# Nanobody variants against a Myb-like DNA-binding domain-containing protein

Target, a Myb-like DNA-binding domain-containing protein: MTKELLEQYPDICAELRGLEAEAATVYSDIVTGSRTEFPYTMRTVQICGTAPVSPETAAYMELLRQQKAEIEDFADSLTSPRKRRLVRCVMQHGRRWNVIRRLMGGDKSPDAVRMEFERIFKNF

Starting nanobody, numbered sequentially along its chain: EVQLVESGGGVVQPGGSLRLSCAASGFTFDDYLLYWYRQAAGIERELIARINDRGNAIYVDSVKGRFTISRDNSENTMYLQMNSLRAEDTGLYYCAALHRDAPFNRRNLYWGQGTLVTVSS

Co-folded model of the target and the binder:
């Protein structure tokens, strides 16, 4: 687990949303094509289950889901409420330290908040 | 017109290191997600790493901790540093590129020709 992986949590989520939306479109087309109307159209039926995606797309979605879960598990593993709150702010906002500083409250500068976050990964 | 050219493949002993390069022409990497794939003989090619347009990387478990993907947009080049190589890392290594606004599918990916990596004692 690295800070670089954690900082990309918004990007990972956005990539997954795009892939999931594309998969839903493919599934909808297959289900629509299974309906029979007169005059006849070609029909393809998938009996049940998930939308068919290419092996490349499925592998990429799985990689992204694994990375997302690793980040979420790391955040949940922190016992300090402040560290957990800070990590979750970075997961939501990336490296937007001006935003994160305001959300954390108190008198720390954006740079001080960034340094506090980096200390979580130095084990000191 | 897009062209990707891999280089840096070769023969190396187990535990050794190699650095692969992927140079682009006809476009700049700035707005692209970049990928390394590998293909062993008789197997479908597999994704091993992705670096996004902001320079952030993810890896499959089989290479995590051993391989490092990086990009240098000023040189229009992506790299794969491979350390602690194993026999199962043998294969053709392909780079691929996807514009950040394009759906991920085979038609939207640009592909290189591949560079061979052989890990043998």
């Amino acid at each position: 687990m690295t800070k670089e992986l954690l900082e990309q949590y918004p990007d990972i989520c956005a990539e997954l949303r795009g892939l999931e939306a594309e998969a839903a479109t493919v599934y909808s087309d297959i289900v629509t094509g299974s309906r029979t109307e007169f005059p006849y159209t070609m029909r393809t039926v998938q009996i049940c289950g998930t939308a068919p995606v290419s092996p490349e797309t499925a592998a990429y979605m799985e990689l992204l889901r694994q990375q997302k879960a690793e980040i979420e598990d790391f955040a949940d593993s922190l016992t300090s409420p402040r560290k957990r709150r800070l990590v979750r702010c970075v997961m939501q906002h990336g490296r937007r330290w001006n935003v994160i500083r305001r959300l954390m409250g108190g008198d720390k500068s954006p740079d001080a908040v960034r340094m506090e976050f980096e200390r979580i990964f130095k084990n000191f | 017109e897009v062209q990707l050219v891999e280089s840096g493949g070769g023969v190396v002993q187990p535990g050794g290191s190699l650095r692969l390069s992927c140079a682009a022409s006809g476009f700049t990497f700035d707005d692209y997600l970049l990928y390394w794939y590998r293909q062993a003989a008789g197997i479908e090619r597999e994704l091993i790493a992705r670096i996004n347009d902001r320079g952030n990387a993810i890896y499959v478990d089989s290479v995590k901790g051993r391989f490092t993907i990086s990009r240098d947009n000023s040189e229009n080049t992506m790299y794969l540093q491979m350390n602690s190589l194993r026999a199962e890392d043998t294969g053709l290594y392909y780079c691929a590129a996807l514009h950040r606004d394009a759906p991920f599918n085979r038609r939207n990916l640009y592909w290189g020709q591949g560079t061979l990596v052989t890990v043998s004692s």

Every structure and binding effect described here is computed rather than measured.

## CDR2 and the CDR3 aromatic ring

Q: Arg50Asn + Ile58Ser changes the starting binder's CDR2. Arg50 forms a salt bridge with target Glu15 and hydrogen bonds with Gln8 and Tyr60, while Ile58 rests against target Leu63, Leu64 and Gln67. Is binding tightened or loosened?

A: Greatly loosened, by the look of the prediction, so the start remains the incumbent. No reliable pose emerges, perhaps because these short polar side chains supply neither the charge nor the hydrophobic bulk.

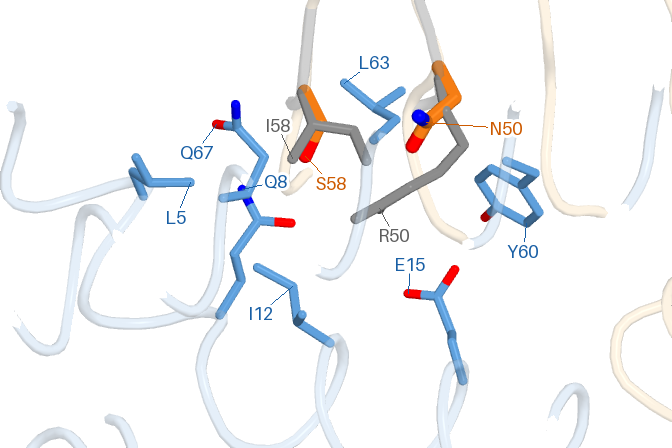
Arg50Asn + Ile58Ser laid onto the incumbent's pose, with old side chains gray, new ones orange and target residues, including Gln8, Glu15, Tyr60 and Leu63, blue. Each close-up shows one of several predicted models, with close polar atoms joined by dashes; the discussion ignores those that don't recur across predictions.

Q: Binder Tyr59 grazes target Leu63 and Gln67, and binder Phe104 lies against target Leu19, Glu56, Thr57 and Tyr60. Does Tyr59Asn + Phe104Trp reduce the binder's hold?

A: No, the predicted hold is about the same, and the incumbent stays. Asn59 remains peripheral, while Trp104 loses the target's Glu56, keeps the other contacts and hydrogen-bonds to Thr57. A larger aromatic ring seems to fit.

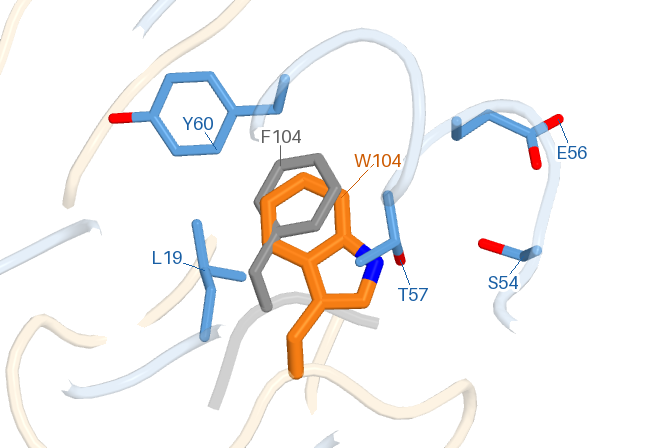
Phe104Trp beside target Leu19, Glu56, Thr57 and Tyr60.

Q: Ile58Gln + Phe104Asn puts amides where the binder meets target Leu63 and Leu19, respectively. How does it compare with the incumbent?

A: It is predicted to underperform badly and is dropped. No dependable complex forms in the model, plausibly because amides are poor partners for leucines.

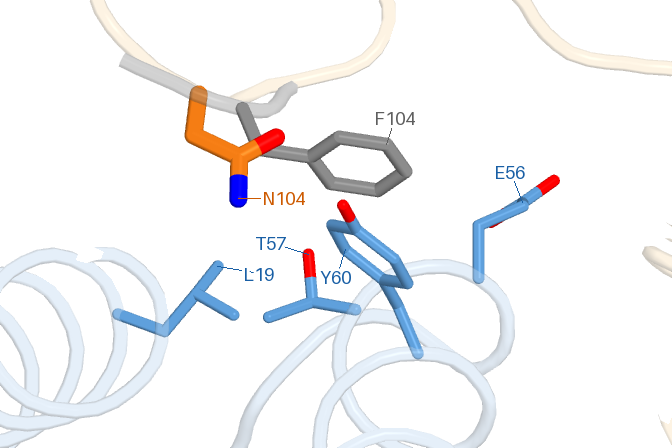
Phe104Asn laid onto the incumbent's pose near target Leu19, Thr57 and Tyr60.

Q: Ile58Asn + Phe104Ile alters the same two hydrophobic contacts. Does it make the binder bind better?

A: No, predicted binding is far worse, and the incumbent stands. The pose is uncertain. Isoleucine may be no substitute for a flat ring, or polar Asn58 may be responsible.

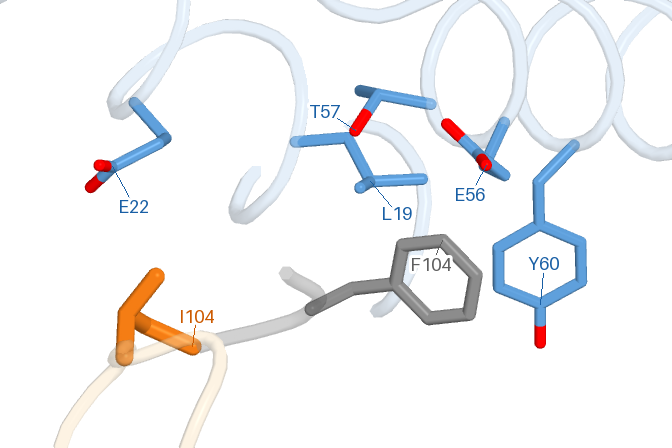
Phe104Ile laid onto the incumbent's pose near target Leu19, Glu22 and Tyr60.

Q: Binder Arg50 pairs with target Glu15, and binder Asn52 hydrogen-bonds to target Asp11. Does Arg50Glu + Asn52Arg help or harm?

A: It harms predicted binding severely and is rejected. The binder cannot be placed reliably. Glu50 would probably repel the target's Glu15, and an arginine at 52 apparently cannot compensate.

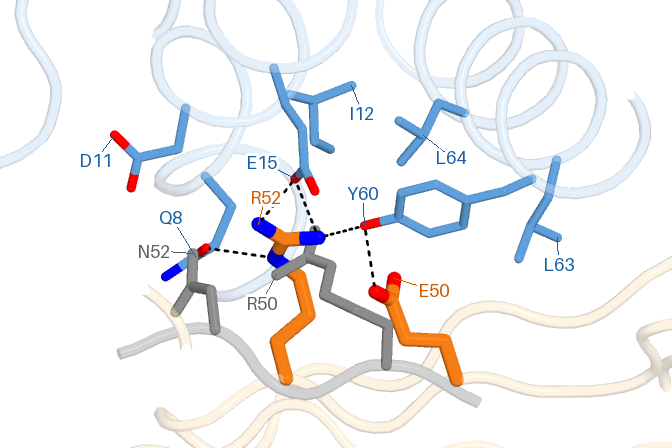
Arg50Glu + Asn52Arg with target Gln8, Asp11, Glu15 and Tyr60.

## Binder position 58 and the surrounding loops

Q: Binder Leu33, in CDR1, brushes target Glu15 and Tyr60, while binder Ile58 meets target Leu63, Leu64 and Gln67. What is the outcome of Leu33Ile + Ile58Leu?

A: Predicted binding is essentially unchanged, so neither swap is kept. Leu58 gains target Gln8 and Ile12 but leaves Leu64. Ile33 has no lasting contact, and binder Val60 loses target Leu63, so gains and losses may cancel.

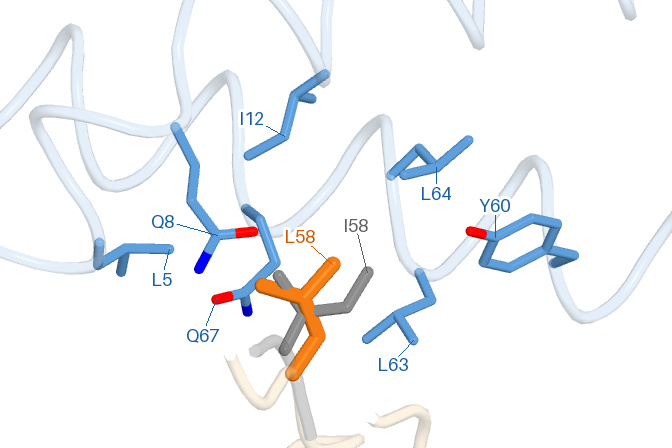
Ile58Leu among target Gln8, Ile12, Leu63, Leu64 and Gln67.

Q: Arg50Leu + Phe104Tyr removes the charge facing target Glu15 and adds a hydroxyl to the ring beside target Leu19. Is binding tightened or loosened?

A: Sharply loosened, the prediction suggests, and the incumbent remains. No convincing pose appears. Leucine cannot make arginine's polar bonds, a likely cause, although the tyrosine's share is unknown.

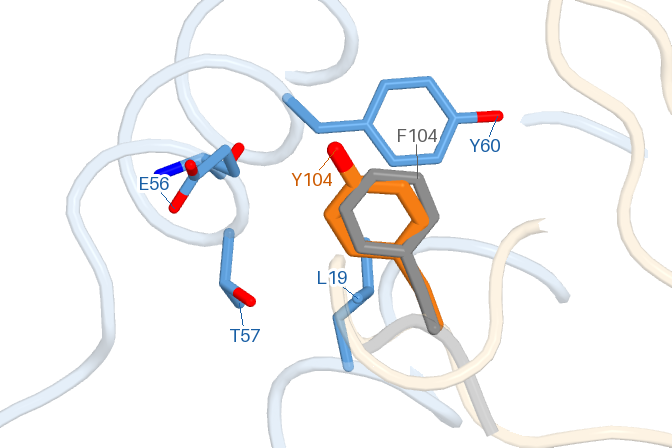
Phe104Tyr laid onto the incumbent's pose near target Leu19, Glu56 and Tyr60.

Q: Binder Ile58 sits against target Leu63, Leu64 and Gln67, and binder Arg106 forms a salt bridge with target Glu56. Does Ile58Leu + Arg106Lys reduce the hold?

A: No, the predicted hold becomes much firmer, and this variant is the new incumbent. Leu58 meets target Gln8, Ile12 and Gln67, while Lys106 has no persistent partner, so that salt bridge looks dispensable. Leucine's shape may suit this site, but it brings no gain alongside Leu33Ile, and the contacts do not explain the difference.

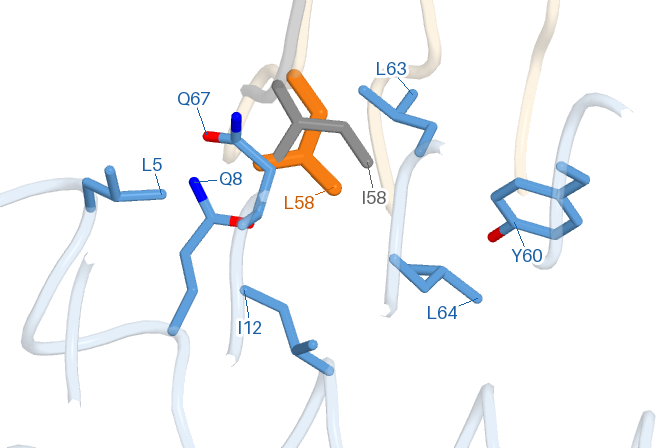
Ile58Leu with target Gln8, Ile12, Leu63 and Gln67.

Q: Binder Arg50 engages target Gln8, Glu15 and Tyr60, whereas binder Pro103 only skims target Glu22. How does Arg50Lys + Pro103Tyr compare with the incumbent?

A: It is expected to underperform by a wide margin and is discarded. The pose is unresolved. Lysine keeps the charge but lacks arginine's flat, multiply bonding tip, and losing proline may also loosen CDR3.

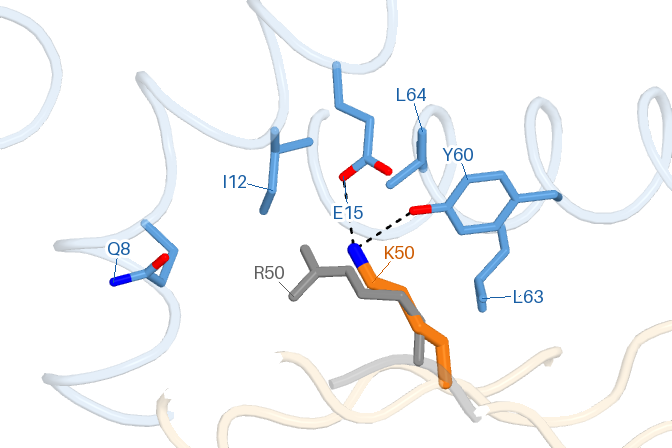
Arg50Lys near target Gln8, Glu15 and Tyr60.

## Around target Tyr60 and Asp11

Q: Binder Tyr35 leans on target Tyr60 and hydrogen-bonds to it, while binder Ala57 bonds through its backbone to target Gln8. Does Tyr35Trp + Ala57Arg improve binding?

A: Yes, predicted binding goes up, and both swaps join the incumbent. Trp35 lies against target Tyr60 without the hydrogen bond, and Arg57 keeps the backbone bond. New hydrogen bonds link binder Asn52 to target Glu15, and binder Asn56 to target Asp11 and Arg95. Together the swaps may seat CDR2 better.

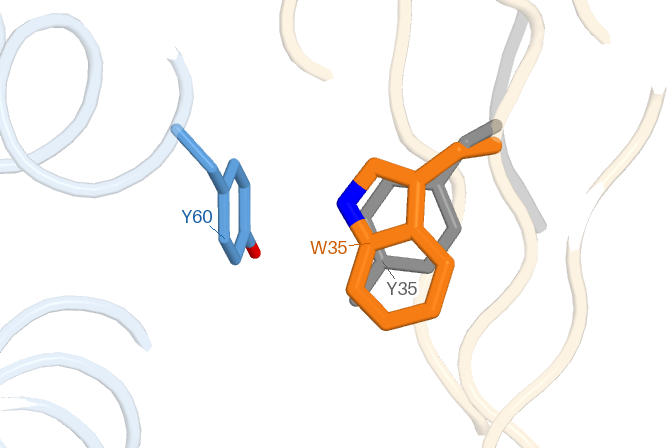
Tyr35Trp beside target Tyr60.

Q: Binder Arg54 forms a salt bridge with target Asp11, and binder Leu58 nestles among target Gln8, Ile12 and Gln67. Does Arg54Leu + Leu58Ser help or harm?

A: It does great harm to predicted binding and is set aside. No trustworthy pose results, probably because a charge pair and a hydrophobic contact disappear together.

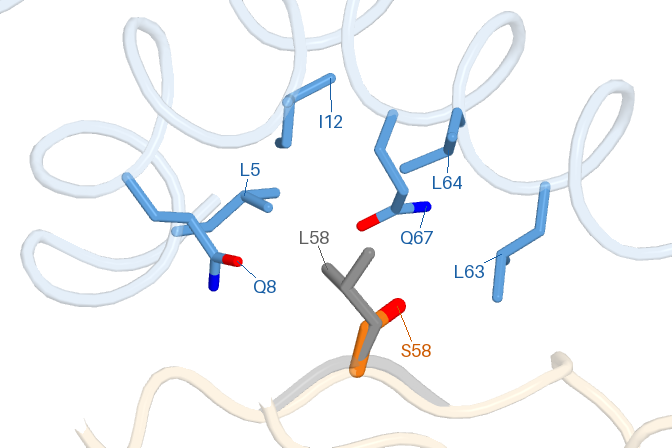
Leu58Ser laid onto the incumbent's pose near target Gln8, Ile12 and Gln67.

Q: Binder Tyr59 hardly reaches target Leu63, and binder Phe104 now rests on target Leu19 and Thr57. What is the outcome of Tyr59Ile + Phe104Trp?

A: Computed binding is about unchanged, leaving the incumbent in place. Ile59 stays marginal. Trp104 leaves target Thr57 and spreads across Glu15, Gly18, Leu19, Glu22 and Tyr60, so broader contact need not mean better predicted binding.

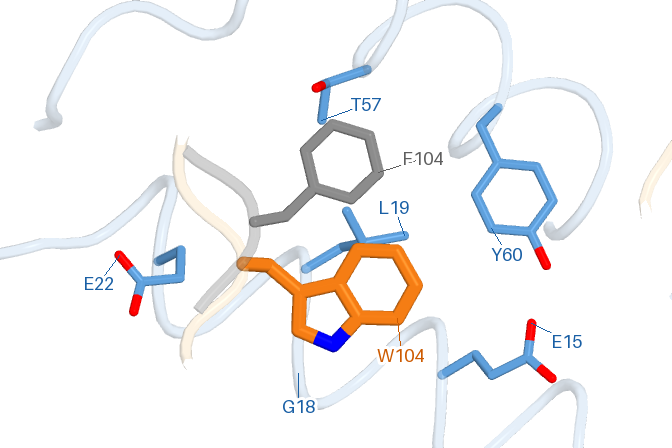
Phe104Trp among target Glu15, Gly18, Leu19, Glu22 and Tyr60.

Q: Arg54Asn + Leu58Ile replaces the salt-bridge partner of target Asp11 and the leucine touching target Ile12. Is binding tightened or loosened?

A: Much loosened, going by the prediction, and neither swap survives. The model settles on no clear pose. Since earlier designs dock with Ile58, suspicion falls on losing Arg54, though both swaps may contribute.

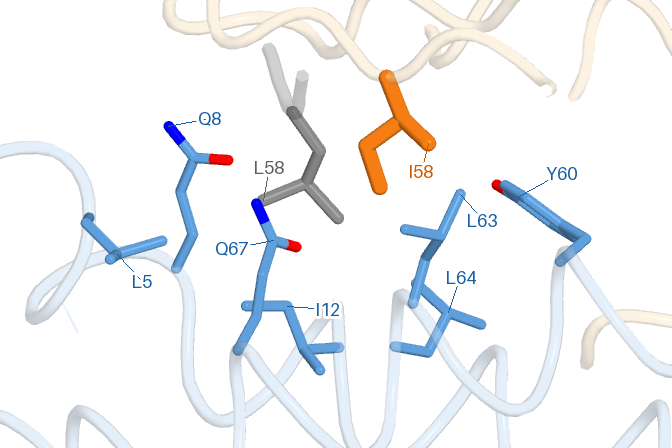
Leu58Ile near target Gln8, Ile12, Leu63 and Gln67.

Q: Binder Arg54 pairs with target Asp11, while binder Asn56 touches target Gln8 and hydrogen-bonds to Asp11 and Arg95. Does Arg54His + Asn56Glu reduce the hold?

A: Yes, the predicted hold is greatly reduced, so the incumbent stays. His54 scarcely reaches target Asp11, and Glu56, still against target Gln8, loses its hydrogen bonds and brings negative charge near that aspartate. Binder Asn52 also loses its bond to target Glu15. Repulsion probably replaces attraction.

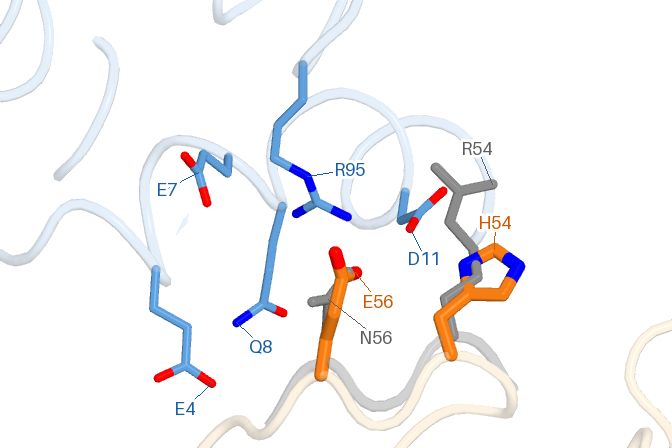
Arg54His + Asn56Glu with target Gln8, Asp11 and Arg95.

## The rim and centre of the interface

Q: Binder Arg57 makes a backbone hydrogen bond to target Gln8, and binder Tyr59 grazes target Leu63. How does Arg57Thr + Tyr59Arg compare with the incumbent?

A: It is predicted to fall far short and is dropped. Both local contacts persist, but binder Asn52 and Asn56 lose their bonds to target Glu15 and Arg95, respectively, and binder Phe104 trades target Thr57 for Glu15. The harm may be indirect, since contacts at the swapped positions do not explain it.

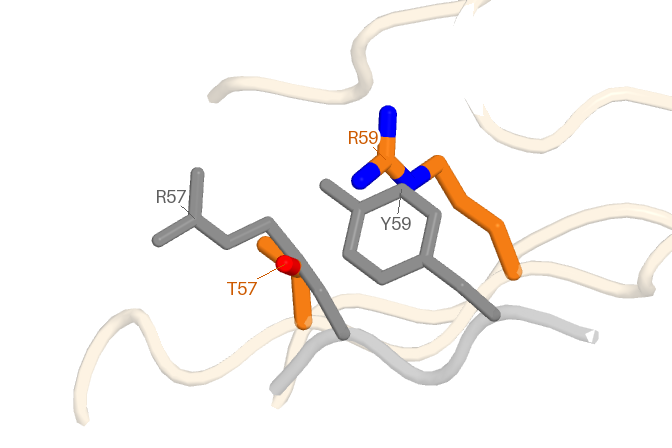
Arg57Thr + Tyr59Arg, with no target residue near enough to be drawn.

Q: Binder Arg50 bonds to target Gln8, Glu15 and Tyr60, and binder Phe104 covers target Leu19 and Thr57. Does Arg50Tyr + Phe104Pro improve binding?

A: No, modelled binding is far worse, and the incumbent stands. No credible pose is found. Tyrosine cannot supply the positive charge, and proline removes the aromatic ring and may distort CDR3.

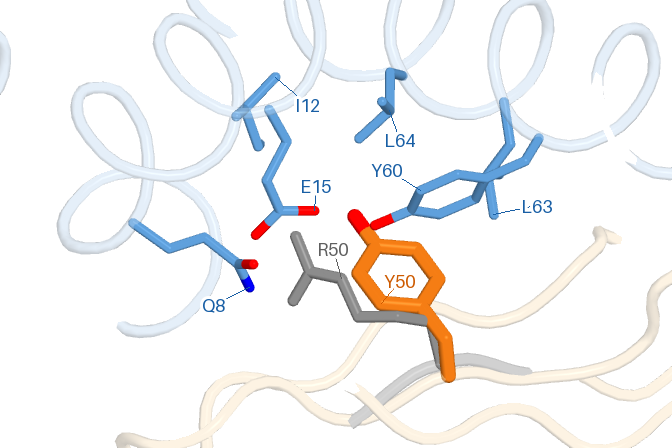
Arg50Tyr laid onto the incumbent's pose near target Gln8, Glu15 and Tyr60.

Q: Binder Leu33 lies against target Glu15, and binder Trp35 against target Tyr60. Does Leu33Phe + Trp35Tyr help or harm?

A: It harms predicted binding and is not kept. The pose shifts, with Phe33 on target Asp11 and Tyr35 hydrogen-bonded to target Glu15. The binder gains contacts with target Glu4 and Glu22, but its framework Tyr37 loses a bond to the target's Glu56 backbone, and its Leu47 leaves target Ala59 and Leu63. The reshaped CDR1 may tip the framework away.

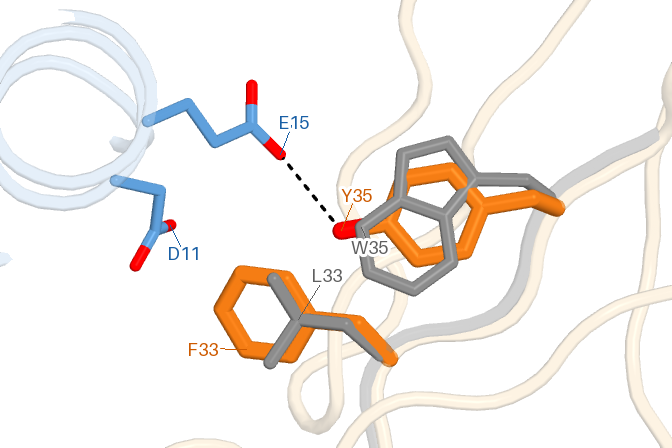
Leu33Phe + Trp35Tyr near target Asp11 and Glu15, with the incumbent laid onto the new pose.

## What the target wants

The best design overall carries Tyr35Trp + Ala57Arg + Ile58Leu + Arg106Lys. It has a confidently modelled interface and is predicted to bind far better than the start.

Its sequence: EVQLVESGGGVVQPGGSLRLSCAASGFTFDDYLLWWYRQAAGIERELIARINDRGNRLYVDSVKGRFTISRDNSENTMYLQMNSLRAEDTGLYYCAALHRDAPFNKRNLYWGQGTLVTVSS

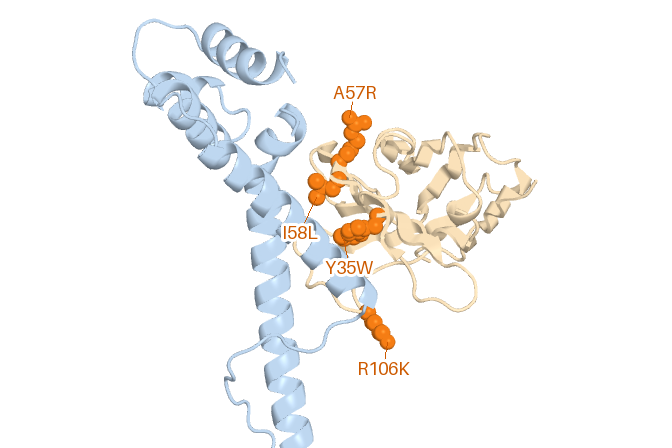
The whole final complex, with the target pale blue, the binder pale orange and side chains that differ from the start as orange spheres.

The predictions favor positive charge and hydrogen-bond donors opposite the target's Asp11 and Glu15: arginines at binder positions 50 and 54, supported by Asn52 and Asn56. They also favor hydrophobic contact nearby, with binder Leu58 against target Gln8, Ile12 and Gln67, binder Trp35 and Leu47 against target Tyr60, and phenylalanine or tryptophan at binder position 104 over target Leu19. The binder's Trp35 arrives with Arg57, and Leu58 with Lys106, so credit belongs to each pair.

The predictions disfavor variants that replace binder Arg50 or Arg54, put polar side chains at 58, remove the aromatic ring at 104, or bring an acid near target Asp11 or Glu15. These warnings also rest on paired swaps. Even peripheral changes deserve care, since they may disturb CDR2's hydrogen bonds while leaving their own contacts intact.